User: The target is the flagellar basal-body rod protein FlgC from Verrucomicrobiota.

Target sequence: MNIMPGIESTSSALAAEKLRLNLIAQNIANAQTTKDVNGQAYKRKYAVFEAYMTPEQAAPGIDTQGVRVSGVKEDMTPGLKIFNPQHPHADKNGMVEYPNVQLSNEMVDMIMASRAYEANLNVVKTSYQMAQQALNLGK

Starting minibinder: DDLFIRFLRIFRRVLRLMARFMRKSDDDDDDDDDDSEELREFFQKDLRRAPRLFLRAQQADDDDEEEREELLKEAIKKLKELEKILEKD

Modelled complex:
Amino acid sequence: MNIMPGIESTSSALAAEKLRLNLIAQNIANAQTTKDVNGQAYKRKYAVFEAYMTPEQAAPGIDTQGVRVSGVKEDMTPGLKIFNPQHPHADKNGMVEYPNVQLSNEMVDMIMASRAYEANLNVVKTSYQMAQQALNLGK
Amino acid sequence: DDLFIRFLRIFRRVLRLMARFMRKSDDDDDDDDDDSEELREFFQKDLRRAPRLFLRAQQADDDDEEEREELLKEAIKKLKELEKILEKD
Repeated sequence: MNIMPGIESTSSALAAEKLRLNLIAQNIANAQTTKDVNGQAYKRKYAVFEAYMTPEQAAPGIDTQGVRVSGVKEDMTPGLKIFNPQHPHADKNGMVEYPNVQLSNEMVDMIMASRAYEANLNVVKTSYQMAQQALNLGK
Repeated sequence: DDLFIRFLRIFRRVLRLMARFMRKSDDDDDDDDDDSEELREFFQKDLRRAPRLFLRAQQADDDDEEEREELLKEAIKKLKELEKILEKD
């Protein structure tokens, strides 16, 4: 049985949010990458999350204790194709496929994810301070 | 960890300024089109530098904290330079 479930939930949320921050940063950094290492336009990446139980909680009727990343997926929506035969990555028809990254959406997502990360980090810090104070009082 | 939070804060500020700039660009019908598009492309290209440095910092070895700090400091520096340009209108 987990006697501090709020700290574990917030800590797993921190890890999930940090991955989300990294993926959003990768999307922003590659918003104009028309040819990646595979010769294709960059595809937007995102994290998929799932609930989980700790091993100490594997009892009937106990569902979840937190959230973890189940994977990283690519958004397979086709990007915009633009006729630009002068572009070095134009195909034989003169078309260039651009990433399916909408920079304005990624910018909003980064703002929200970074605020969530900072808030969760403050909760973790406060919880450790309260736990340490409780130990000091027990002396 | 302080440096990571400082990066996030300056990045949020720059992103808000960039969003405002991009809305003004779309709304101005009486601008000379070539100059406005070149400036928009410059800011979008320049914006990508800081996330690249941030990603390299996240990939640094755990026992190479000096490299991680240098990359984050450089990312913050690039964002502050961009902030100054965007605030001047």

Advisor: All structures and binding outcomes here are computed predictions, untested by experiment.

User: Does L47Q strengthen how the binder holds onto the target?

Advisor: No, predicted binding gets far weaker. Leu47, on the binder's second helix, only grazes the target's Leu103 and Met107, yet with glutamine the complex cannot be modelled reliably. A polar amide may be poorly tolerated beside these nonpolar side chains. The starting sequence remains the working design.

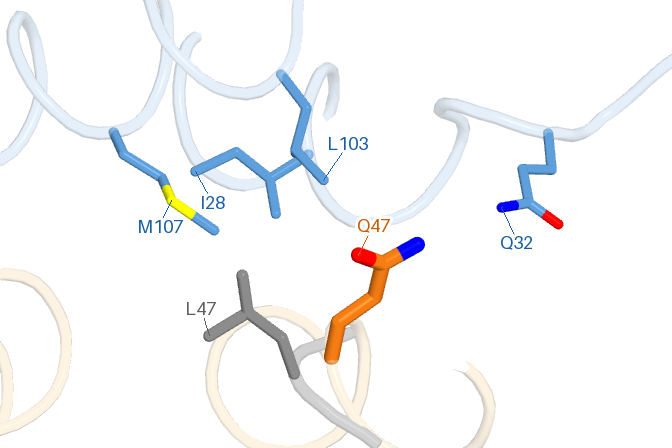
L47Q near the target's Ile28, Leu103 and Met107, with the old side chain gray, the new one orange and target residues blue. The close-ups each come from a single predicted structure, whose polar contacts are dashed; the discussion ignores those that don't recur across predictions.

User: Does the L39T variant retain less affinity than the working design?

Advisor: No, it is predicted to hold more. Neither leucine nor threonine at this second-helix position keeps a steady contact with the target. Elsewhere, the binder's Phe4 gains packing against the target's Leu21, but the contacts do not explain how the substitution helps. L39T joins the working design.

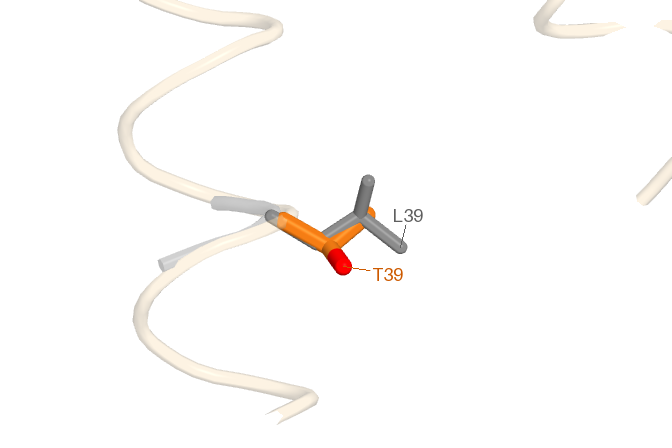
L39T, with no target residue near enough to draw.

User: Gain, loss or no change from Q58M?

Advisor: A large predicted loss, so Gln58 stays. On the second helix, it lightly touches the target's Lys18 and Asn22, while methionine brushes only Asn22. An amide may suit these polar neighbors better, though such faint contacts hardly account for the size of the drop.

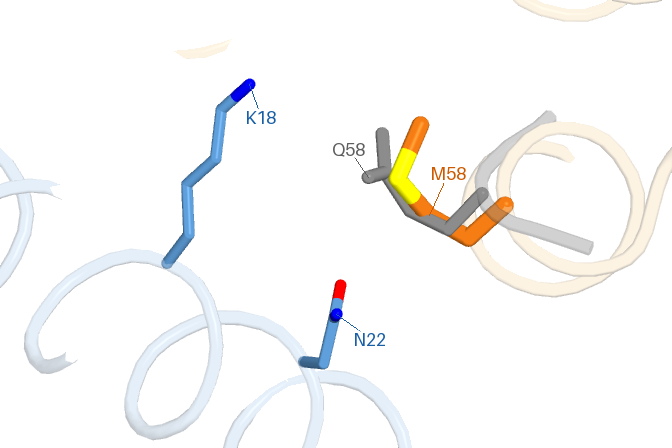
Q58M beside the target's Lys18 and Asn22.

User: Is the R16Q variant worse at binding than the working design?

Advisor: No, it is predicted to be about equivalent. Arg16, on the first helix, rests against the target's Ile111 but also sits near its positively charged Arg115. Glutamine only skims both, so lost packing may offset the relief from repulsion. The working design keeps Arg16.

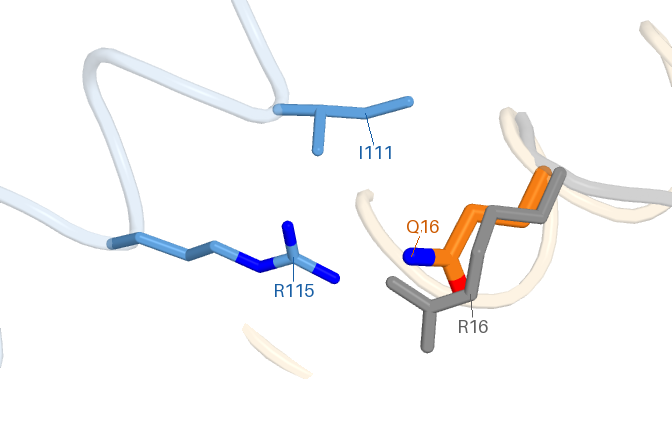
R16Q beside the target's Ile111 and Arg115.

User: Does F11Y strengthen the binder's hold?

Advisor: No, modelled binding gets weaker, and Phe11 stays. Either ring reaches from the first helix to the target's Met110, so the contacts do not separate them. The added hydroxyl may be costly to bury in nonpolar surroundings.

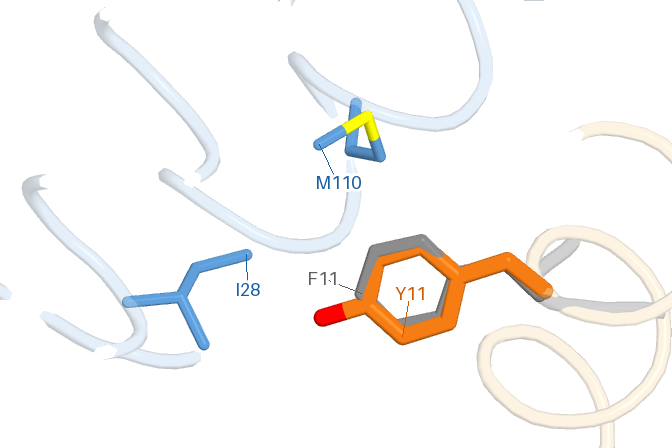
F11Y with the target's Ile28 and Met110.

User: Does the F4N design retain less affinity?

Advisor: Yes, it is expected to retain less. Phe4, early in the first helix, lies against the target's Lys18, Leu21 and Tyr117. Asparagine makes no lasting contact, and the binder's Phe54 also loses its packing on the target's Asn22 and Ala25. The large ring may help seat both helices, and it is kept.

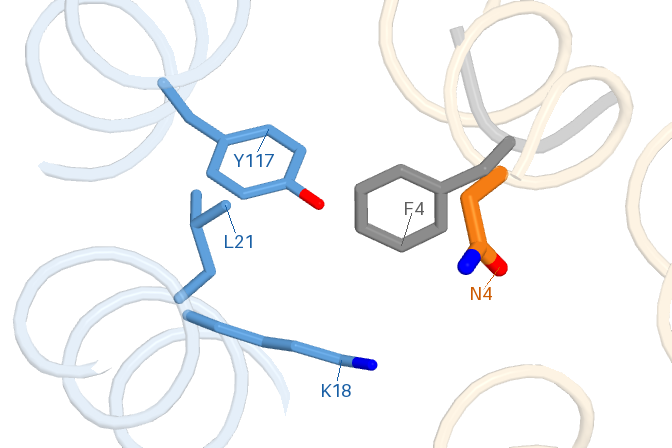
F4N with the target's Lys18, Leu21 and Tyr117.

User: Gain, loss or no change from A19L?

Advisor: A predicted gain. Ala19, on the first helix, scarcely reaches the target's Met107, whereas leucine packs against its Ser104, Met107 and Val108. The larger nonpolar side chain probably covers a mostly hydrophobic patch that alanine leaves open. A19L is carried forward with L39T.

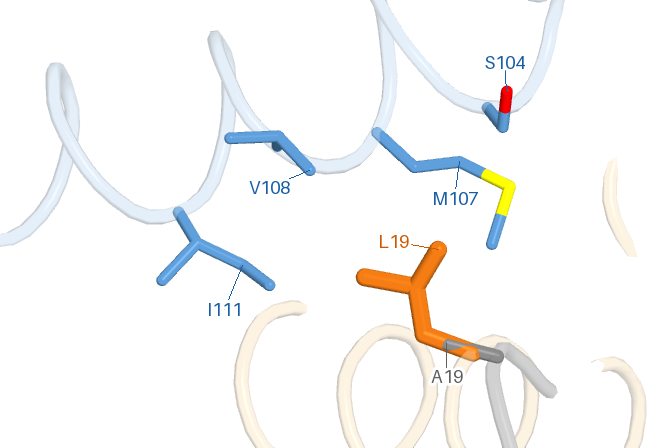
A19L among the target's Ser104, Met107, Val108 and Ile111.

User: Is the R16T design worse at binding than the working design?

Advisor: No, its computed binding is about the same. Threonine removes the positive charge near the target's Arg115 and makes only glancing contact with its Ile111. As with glutamine, this suggests that Arg16 contributes little on balance. The working design is unchanged.

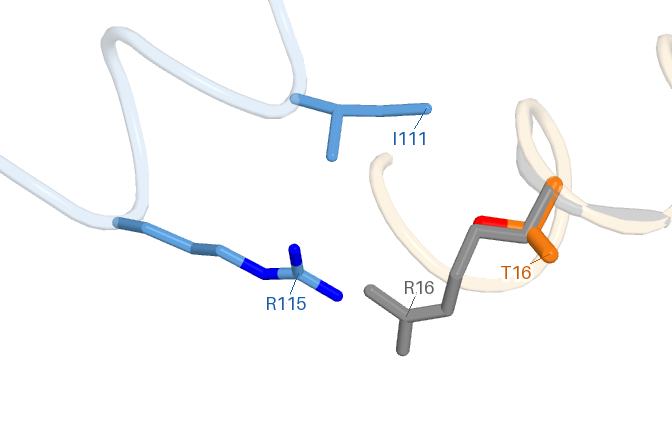
R16T beside the target's Ile111 and Arg115.

User: Does P51W strengthen the hold on the target?

Advisor: No, predicted binding gets much weaker. Pro51, on the second helix, fits against the target's Ala25 and Ile28. Tryptophan meets the target's Leu21, Asn22, Ala25 and Met110, and the binder shifts. Its Asp2 gains a salt bridge to the target's Lys125, and its Met22 reaches the target's Ser104. However, its Phe4 leaves the target's Tyr117, and its Leu8 leaves the target's Leu21 and Ser114. The bulky ring seems to pry the binder out of a better fit, so it is not adopted.

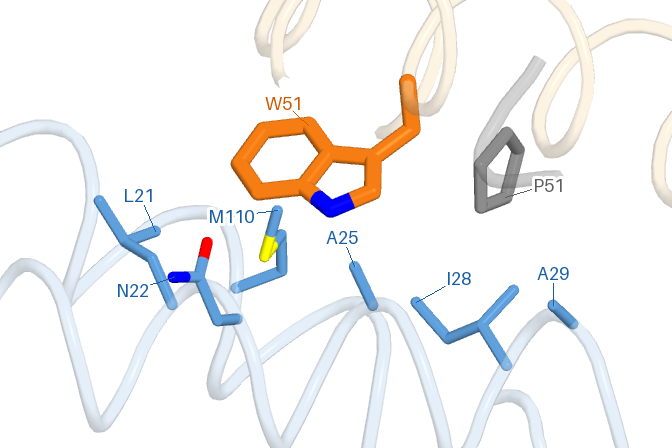
P51W with the target's Leu21, Asn22, Ala25, Ile28 and Met110.

User: Does the L8Q variant retain less affinity?

Advisor: Yes, its predicted affinity is lower. Leu8, on the first helix, nestles against the target's Leu21, Ser114 and Tyr117. Glutamine still meets Leu21 and hydrogen bonds to Ser114, but loses Tyr117. The new bond apparently does not repay the lost nonpolar packing, and Leu8 stays.

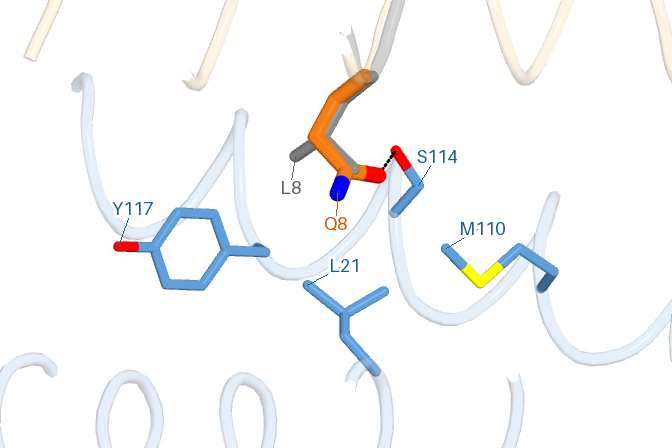
L8Q among the target's Leu21, Ser114 and Tyr117.

User: Gain, loss or no change from R12S+L47I+F54H+Q58E?

Advisor: A large predicted loss. In the working design, the first helix's Arg12 lies along the target's Ile111, Ser114 and Arg115, hydrogen bonds to Ser114 and forms a salt bridge with its Glu118. On the second helix, Leu47 meets the target's Met107, Phe54 covers the target's Asn22 and Ala25, and Gln58 grazes the target's Lys18 and Asn22. The variant has no dependable bound arrangement. Serine is probably too short to replace arginine's network, but no single substitution can be blamed, and none is kept.

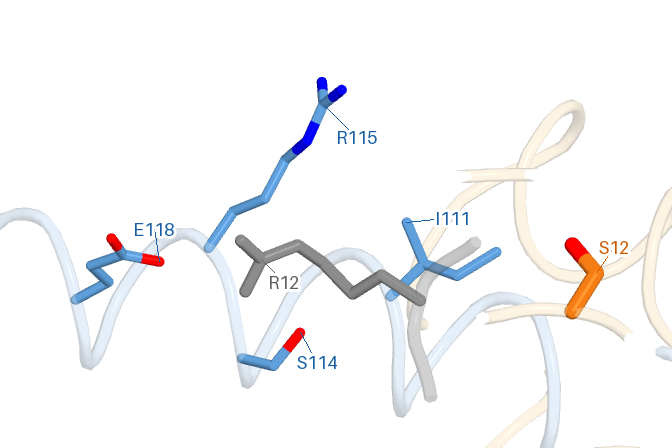
R12S laid onto the earlier design's pose, with the target's Ile111, Ser114, Arg115 and Glu118.

User: Is the L55V design worse at binding?

Advisor: No, it is predicted to be better. Leu55, on the second helix, contacts the target's Asn22, Ala25 and Gln26. Valine keeps the latter two, and the binder's Phe54 also lets go of Asn22. Fewer contacts do not readily explain a gain, though a shorter side chain may sit more comfortably here. L55V enters the working design.

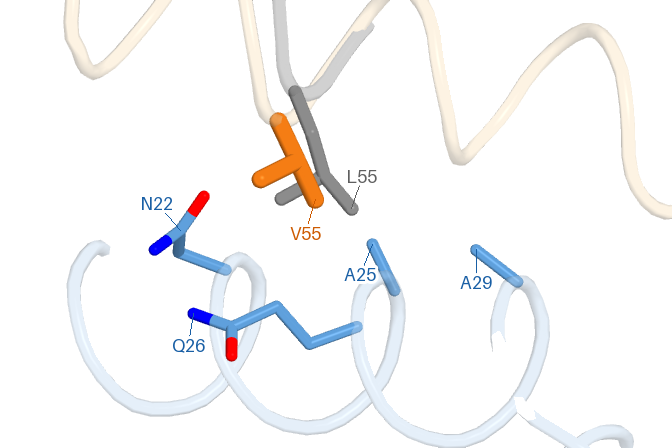
L55V with the target's Asn22, Ala25, Gln26 and Ala29.

User: Does E87L strengthen the binder's hold?

Advisor: No, modelled binding stays roughly where it was. Position 87 is on the binder's third helix, where neither glutamate nor leucine steadily engages the target. The working design is unchanged.

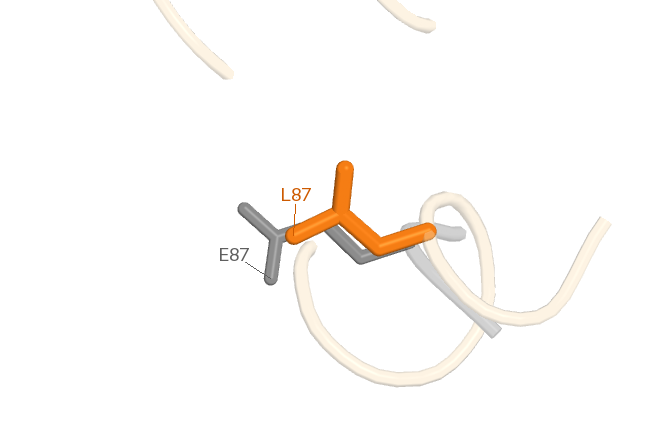
E87L, with no target residue within drawing range.

User: Does the R12W+R16E+M18V+P51V design retain less affinity?

Advisor: Yes, it is predicted to retain far less. On the first helix, Trp12 still touches the target's Ile111 and Arg115 but loses arginine's hydrogen bonds to the target's Ser114 and salt bridge to its Glu118. Glu16 trades packing on Ile111 for a salt bridge with Arg115, and Val18 keeps methionine's contact with the target's Met107. On the second helix, Val51 holds the target's Ala25 and Ile28, but both it and Arg48 lose the target's Ala29. Losing Arg12's polar bonds is a plausible cause, though it is not isolated. Nothing is carried forward.

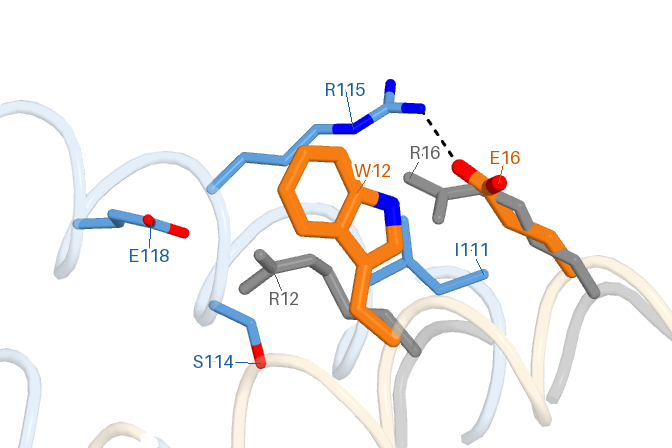
R12W+R16E with the target's Ile111, Ser114, Arg115 and Glu118.

User: Gain, loss or no change from R9E+L15V+L19Q+Q44M?

Advisor: A large computed loss, and the set is dropped. In the working design, the first helix's Arg9 pairs with the target's Glu118, while Leu15 and Leu19 together cover the target's Ser104, Met107, Val108, Met110 and Ile111. Gln44, on the second helix, meets the target's Leu103. The variant cannot be placed with confidence. Glutamate may repel Glu118, and replacing the leucines may erode hydrophobic packing, but these effects cannot be separated.

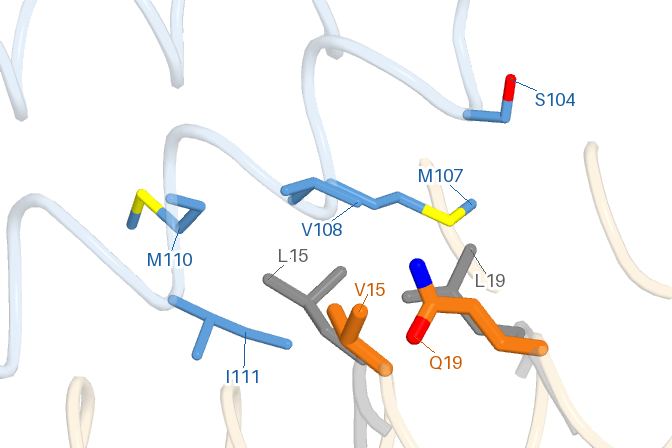
L15V+L19Q with the target's Ser104, Met107, Val108, Met110 and Ile111.

User: Is L15F+L19I+R52H+V55G worse at binding than the working design?

Advisor: Yes, it is predicted to be far worse. The binder's Leu15 and Leu19 share the patch around the target's Met107. On the second helix, Arg52 brushes the target's Ala29, and Val55 rests on the target's Ala25 and Gln26. No trustworthy complex emerges for the variant. The patch may be sensitive to side-chain shape, or glycine may loosen the helix, but the cause is unresolved. The working design stands.

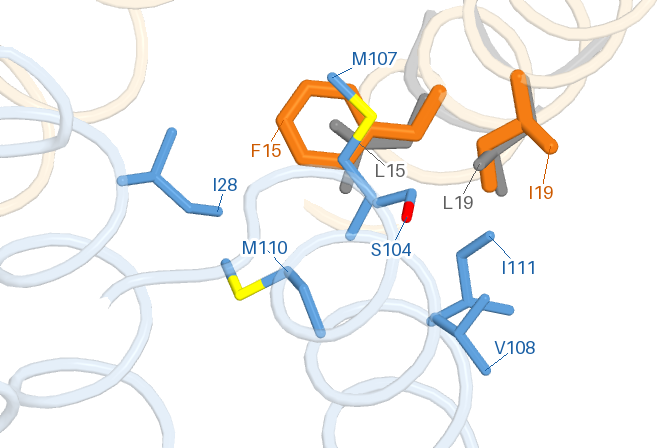
L15F+L19I with the target's Ile28, Met107, Val108, Met110 and Ile111.

User: Does E41A+P51A+E87L+D89V strengthen the hold on the target?

Advisor: Yes, it strengthens predicted binding, and all four are kept. The binder's Ala51 retains proline's contacts with the target's Ile28 and Ala29 but gives up its Ala25. The binder's Leu47 picks up Ile28 as its Arg48 loses it, and its Arg52 gains a hydrogen bond to Ala29's backbone. Binder positions 41 (second helix), 87 (third helix) and 89 (terminal loop) have no steady target contact before or after. That makes P51A a plausible contributor, although no design tests it alone.

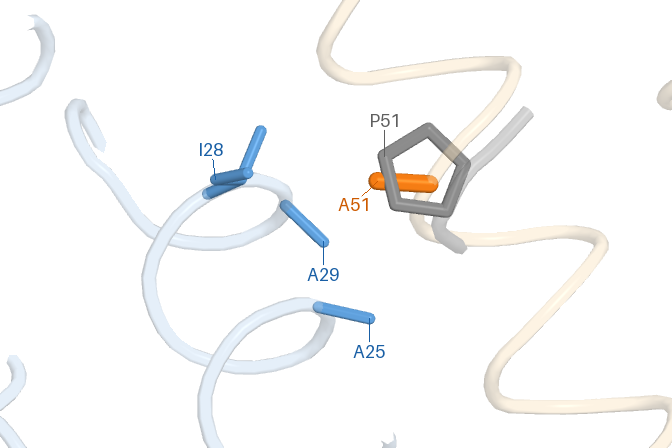
P51A with the target's Ala25, Ile28 and Ala29.

User: Which design is best overall?

Advisor: The one carrying A19L+L39T+E41A+P51A+L55V+E87L+D89V. It is predicted to bind far better than the start, with a confidently modelled interface.

Final sequence: DDLFIRFLRIFRRVLRLMLRFMRKSDDDDDDDDDDSEETRAFFQKDLRRAARLFVRAQQADDDDEEEREELLKEAIKKLKELEKILLKV

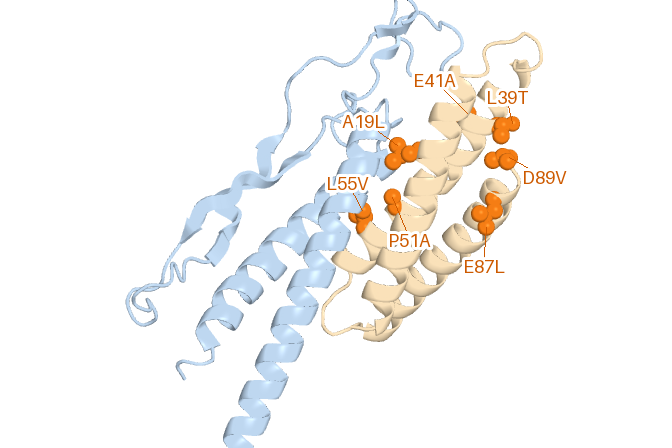
The whole final complex, with the target pale blue, the binder pale orange and side chains that differ from the start as orange spheres.

User: What does this target want from a binder?

Advisor: The predictions favor two helices with well-fitted nonpolar faces. On the first, Phe4 and Leu8 cover the target's Leu21 and Tyr117, while Phe11, Leu15, Met18 and Leu19 cover the patch around the target's Met107, Met110 and Ile111. The binder's Arg9 and Arg12 supply positive partners for the target's Glu118, with Arg12 also bonding to the target's Ser114, though neither is tested alone. Binder position 16 tolerates neutral polar residues.

On the second helix, the predictions favor leucine at 47, compact side chains at 51 and 55 against the target's stretch from Ala25 to Ala29, and glutamine over methionine at 58. They argue against great bulk at 51 and against added polarity at 4, 8, 11 or 47, even where it brings a new hydrogen bond.